User: The target is a MoaF-like domain-containing protein from Actinomycetota.

Target sequence: MSETFPAANKKAVIDFGYDGPFGPFAAELSFNEADSTVTFLVTRGSMLDKTETCSYEASMITEGIWLVMWREADGLTVVQIQDFNTGRVTSGVTTPDHQLVQINGAISLL

Starting antibody Fv: VH: EVQLQQSGPELVKPGASVKISCKASGYTFTYSAMNWVKQSHGKSLEWIGDIYALDGRTSYNQKFKARATLTVDKSSSTAYMELRSLTSEDSAVYYCVKTYLDDDDLKLKRVWGTGTTVTVSS VL: DIVMTQSPASLAVSLGQRATISCRASKSLSGLFKYVVHWYQQKPGQPPKLLIYLDSKLASGVPVRFSGSGSGTDFTLNIHPVEEEDVATYYCQHAGDNIRTFGSGTKLEIK

All structures and effects on binding here are a model's predictions, and none comes from an assay.

What happens to binding if we go with LC Y53Q?

Reply: It is predicted to get much weaker. LC Tyr53 (numbering runs sequentially along each chain) is a framework residue resting against target Thr51. With glutamine, the complex has no reliable pose. The broad ring may supply packing that a flexible amide cannot. The starting design remains the incumbent.

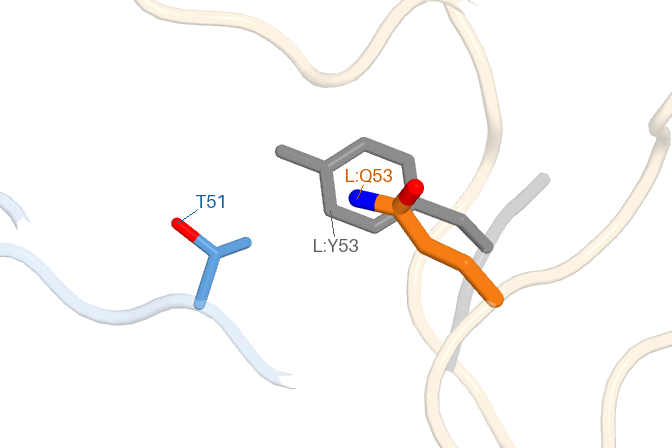
LC Y53Q near target Thr51, with the old side chain gray, the new one orange and target residues blue. Here and below, any dashes link polar atoms that lie close in one sampled model; the text counts only contacts that most of the models share.

User: Explain briefly how LC L54Y changes binding.

Reply: It erodes predicted binding. LC Leu54 in CDR-L2 lies against target Asp49 and Lys50. Tyrosine keeps only Lys50, and LC Leu32 loses target Thr95, so the larger ring may fit poorly. Leucine stays.

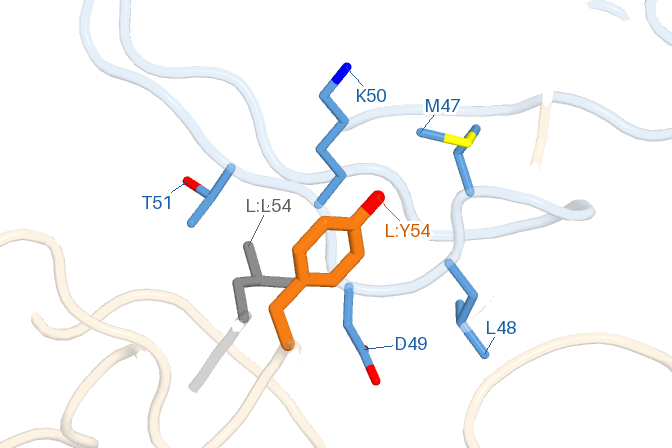
LC L54Y with target Met47, Leu48, Asp49, Lys50 and Thr51.

User: Can you tell me whether HC L108F improves or worsens binding?

Reply: Neither; it looks neutral in the model. HC Leu108 in CDR-H3 packs against target Leu41. Phenylalanine also reaches target Asp49 and Thr51, while HC Leu106 picks up target Ser30. There seems to be room for a ring, but the added contacts bring no clear benefit, and the incumbent stands.

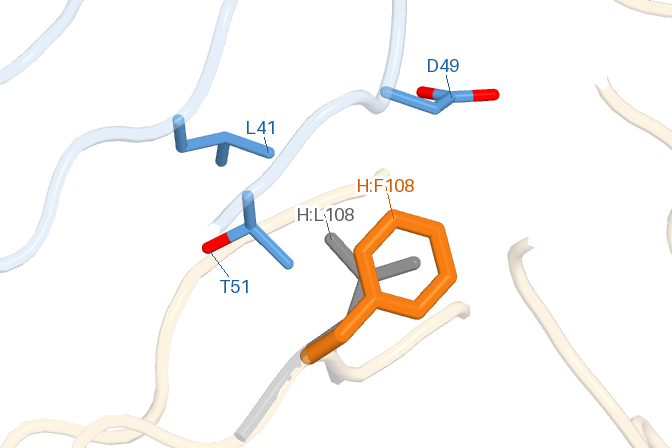
HC L108F with target Leu41, Asp49 and Thr51.

User: After HC A33T/L54K, does the binder hold the target more or less tightly?

Reply: Much more tightly, the model predicts. In CDR-H1, HC Ala33 has no stable contact, and threonine only grazes target Thr43. In CDR-H2, HC Leu54 brushes target Asp15, and lysine finds no lasting partner.

The gains lie nearby: HC Thr28 meets target Leu110, HC Tyr31 meets target Ser108, and HC Tyr52 hydrogen-bonds to target Asp15, although HC Asp55 loses its salt bridge to target Arg44. The loops may settle better, but neither edit can be credited alone. This mutant becomes the incumbent.

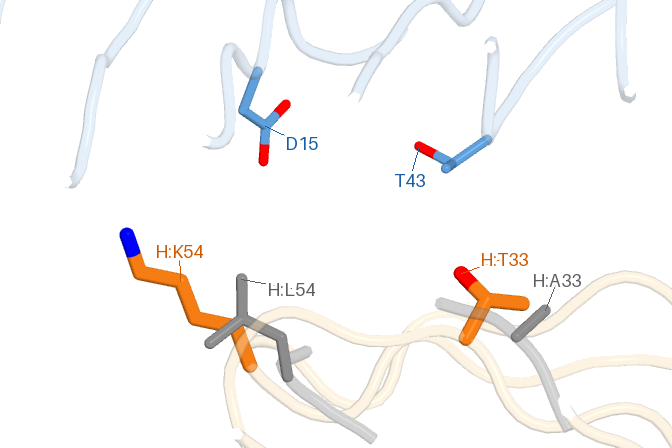
HC A33T/L54K with target Asp15 and Thr43.

User: Is the HC T99M/LC F33T mutant going to bind worse?

Reply: Yes, far worse by prediction. HC Thr99 in CDR-H3 skims target Leu41 and Asp49, whereas methionine presses against Thr43, Leu48 and Asp49. LC Phe33 in CDR-L1 covers target Met47 and Lys50, whereas threonine contacts Ser46 instead. HC Leu108 gains target Asp49, but the HC Leu101 backbone loses a hydrogen bond to target Lys11. Lost aromatic packing or crowding by methionine could be responsible. Both edits are dropped.

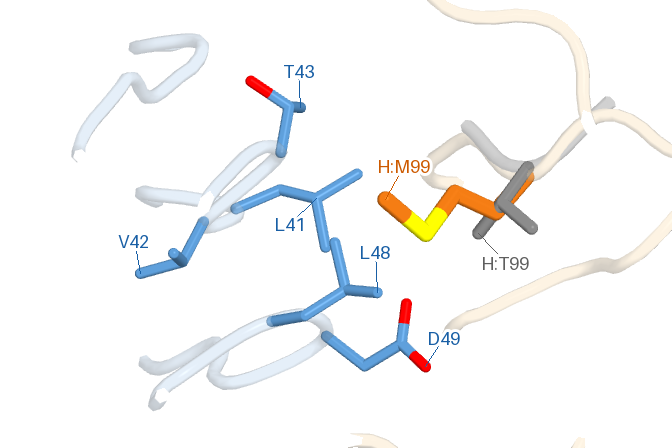
HC T99M with target Leu41, Val42, Thr43, Leu48 and Asp49.

User: Does HC S32Y give better affinity than the incumbent has?

Reply: No, predicted affinity is about equal. HC Ser32 in CDR-H1 has no steady partner, while tyrosine reaches target Glu28. The HC Leu101 backbone also bonds to Glu28, and HC Leu108 gains target Asp49, but HC Thr28 loses target Leu110. These changes may cancel out. Serine stays.

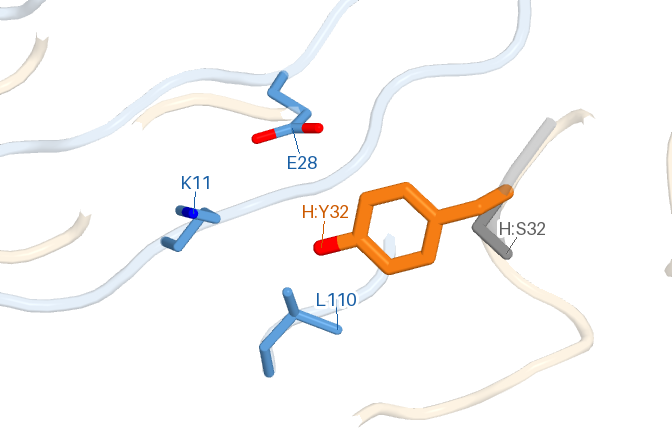
HC S32Y with target Lys11, Glu28 and Leu110.

User: What happens to binding with HC L108E/LC L32Y?

Reply: It is expected to fall sharply. In the incumbent, HC Leu108 sits on target Leu41 and LC Leu32 on target Pro96; the mutant cannot be placed with confidence. Glutamate would bring a negative charge beside greasy Leu41 and acidic Asp49, and tyrosine might crowd CDR-L1. Either could do the damage, and neither is kept.

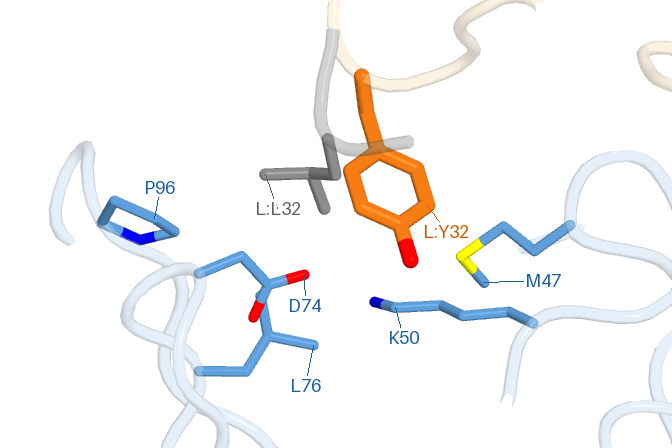
LC L32Y, laid onto the earlier design's pose, with target Met47, Lys50, Asp74, Leu76 and Pro96.

User: How does HC Y52L/K98L change binding?

Reply: It severely erodes predicted binding. HC Tyr52 hydrogen-bonds to target Asp15, and HC Lys98, at the base of CDR-H3, lightly touches target Glu28. The mutant has no dependable pose. Leucines offer neither a hydrogen-bond donor nor a positive charge to these acids, which may matter at either site. The incumbent holds.

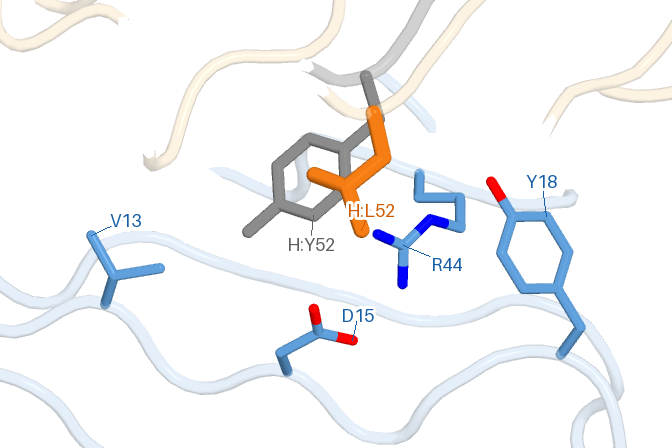
HC Y52L with target Val13, Asp15, Tyr18 and Arg44.

User: Does LC K57R improve or worsen binding?

Reply: Neither, according to the prediction. LC Lys57 in CDR-L2 makes only glancing contact with target Thr51. Arginine hydrogen-bonds to that residue's backbone, but the bond between HC Leu101 and target Lys11 disappears. Either long, basic side chain seems acceptable, and lysine stays.

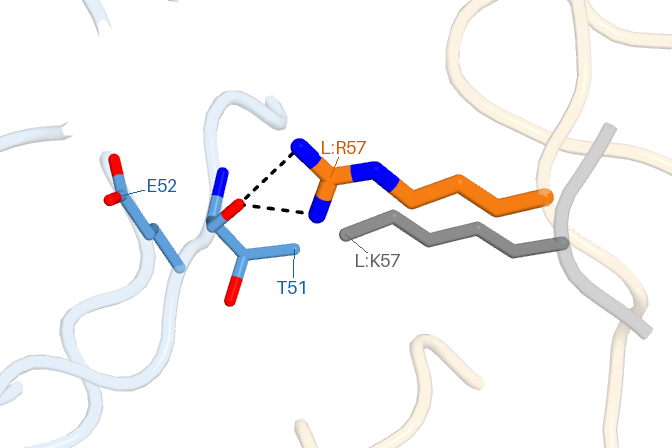
LC K57R with target Thr51 and Glu52.

User: After HC Y52Q, is binding tighter or looser?

Reply: Looser, in the model. Glutamine trades the hydrogen bond from HC Tyr52 to target Asp15 for one to target Arg44. Polarity alone seems insufficient, and the ring's shape and reach probably matter. Tyrosine stays.

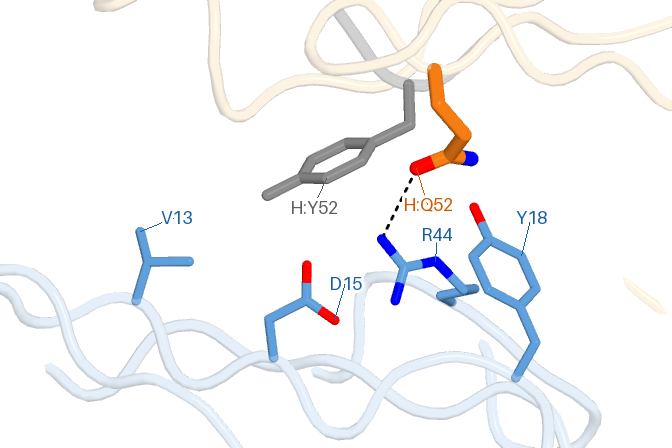
HC Y52Q with target Val13, Asp15, Tyr18 and Arg44.

User: Is the LC F33Y/Y53R mutant going to bind worse?

Reply: Yes, it is predicted to be far worse. In the incumbent, LC Phe33 lies on target Met47 and Lys50, and LC Tyr53 just touches target Thr51. No convincing pose emerges for the mutant. As with Y53Q, losing the framework ring may hurt despite its light contact, but the added hydroxyl at LC position 33 could too. Both edits are discarded.

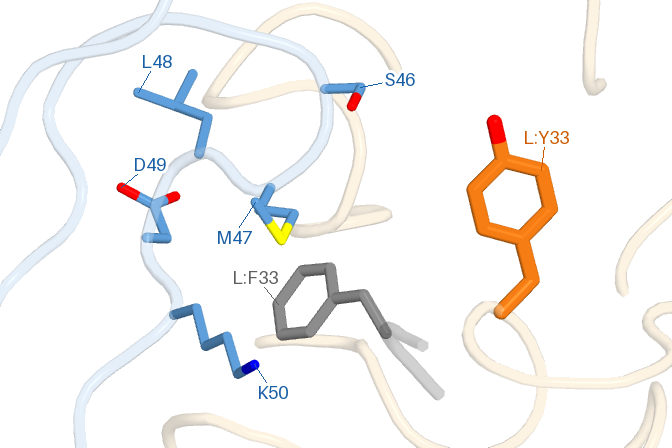
LC F33Y, laid onto the earlier design's pose, with target Ser46, Met47, Leu48, Asp49 and Lys50.

User: Does HC Y52K/LC D97H have better affinity than the incumbent?

Reply: No, its computed affinity is much poorer. Lysine replaces the HC Tyr52 hydrogen bond with a salt bridge to target Asp15, but sits near the like charge of target Arg44. In CDR-L3, histidine in place of LC Asp97 shifts a backbone hydrogen bond from target Ser46 to Gly45.

LC Phe33 and Leu54 gain target Phe22 and Thr51, respectively, while HC Thr28, Tyr31 and Leu101 lose target Leu110, Ser108 and Lys11. Repulsion and loss of the ring are plausible causes, though the histidine may contribute. The incumbent stands.

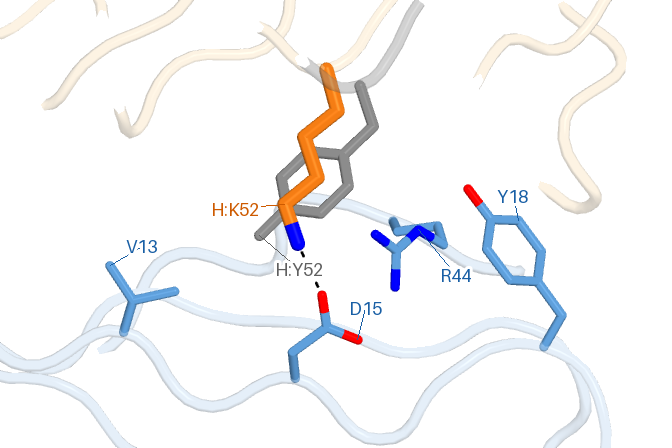
HC Y52K with target Val13, Asp15, Tyr18 and Arg44.

User: What happens to binding if we go with HC L108M?

Reply: It is predicted to improve. Methionine keeps the leucine's contact with target Leu41 and extends to Asp49, while the HC Leu101 backbone gains a hydrogen bond to target Glu28. Phenylalanine also reaches Asp49 without benefit, so the advantage may lie in how a flexible, unbranched chain fits. This mutant is the new incumbent.

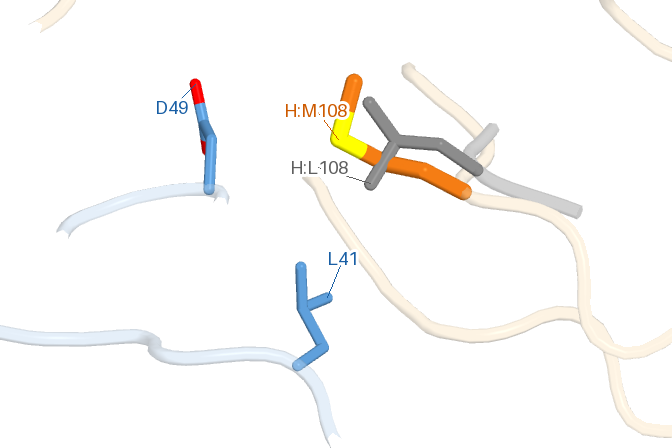
HC L108M with target Leu41 and Asp49.

User: Explain briefly how HC R57D changes binding.

Reply: It weakens predicted binding. Like HC Arg57 in CDR-H2, aspartate contacts target Tyr18, and it adds a salt bridge to target Arg44. HC Lys54 also pairs with target Asp15, and HC Thr33 engages target Thr43 and Leu48. However, HC Tyr31 loses target Ser108, and HC Leu101 loses its backbone bonds to target Lys11 and Glu28. The new pairings may pull the binder away from more valuable contacts. Arginine stays.

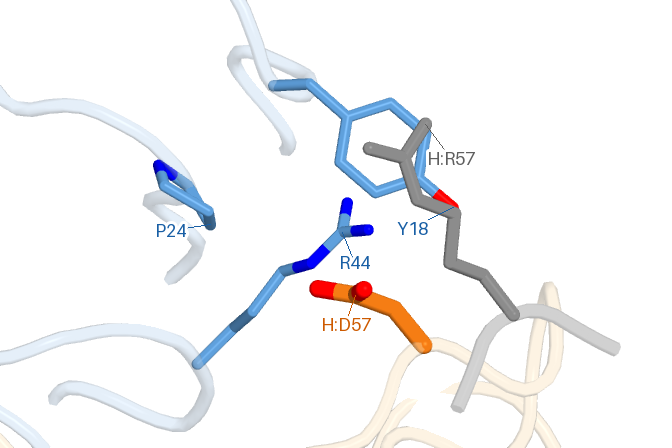
HC R57D with target Tyr18, Pro24 and Arg44.

User: Which design is best overall?

Reply: The one carrying HC A33T/L54K/L108M. It has a confidently modelled interface and is predicted to bind far better than the start.

Its sequence: VH: EVQLQQSGPELVKPGASVKISCKASGYTFTYSTMNWVKQSHGKSLEWIGDIYAKDGRTSYNQKFKARATLTVDKSSSTAYMELRSLTSEDSAVYYCVKTYLDDDDLKMKRVWGTGTTVTVSS VL: DIVMTQSPASLAVSLGQRATISCRASKSLSGLFKYVVHWYQQKPGQPPKLLIYLDSKLASGVPVRFSGSGSGTDFTLNIHPVEEEDVATYYCQHAGDNIRTFGSGTKLEIK

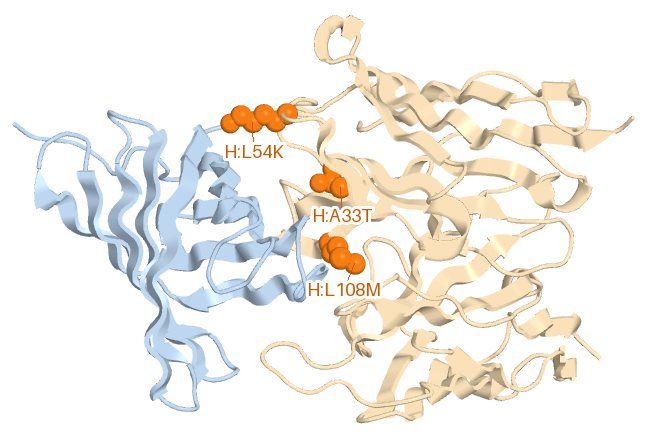
The whole final complex, with the target pale blue, the binder pale orange and side chains that differ from the start as orange spheres.

User: What does this target want from a binder?

Reply: The predictions favor a CDR-H3 that lays hydrophobic side chains over target Thr39 to Leu41: HC Leu101, Leu106 and a flexible Met108. Polar anchors surround them. HC Asp103 pairs with target Lys11, the HC Leu101 backbone bonds to target Lys11 and Glu28, and HC Arg110 and LC His38 engage target Asp49.

On one flank, HC Thr28 and Tyr31 cover target Leu110, with Tyr31 also on Val13 and Ser108, and HC Arg57 rests on target Tyr18. On the other, LC Phe33 covers target Met47 and Lys50, LC Tyr53 and Leu54 meet Thr51, LC Leu32 meets Phe22 and Thr95, and LC Arg100 meets Leu48.

The predictions also favor keeping HC Thr33 and Lys54 together, and tyrosine at HC 52, although its bond to target Asp15 is not a steady feature of the final model. They argue against removing the ring at LC 53, adding one at LC 54, or placing aspartate at HC 57. Glutamate at HC 108 and replacements for LC Phe33 are suspect, but appear only in paired edits. An extra contact or salt bridge is not enough by itself, especially when existing anchors slip.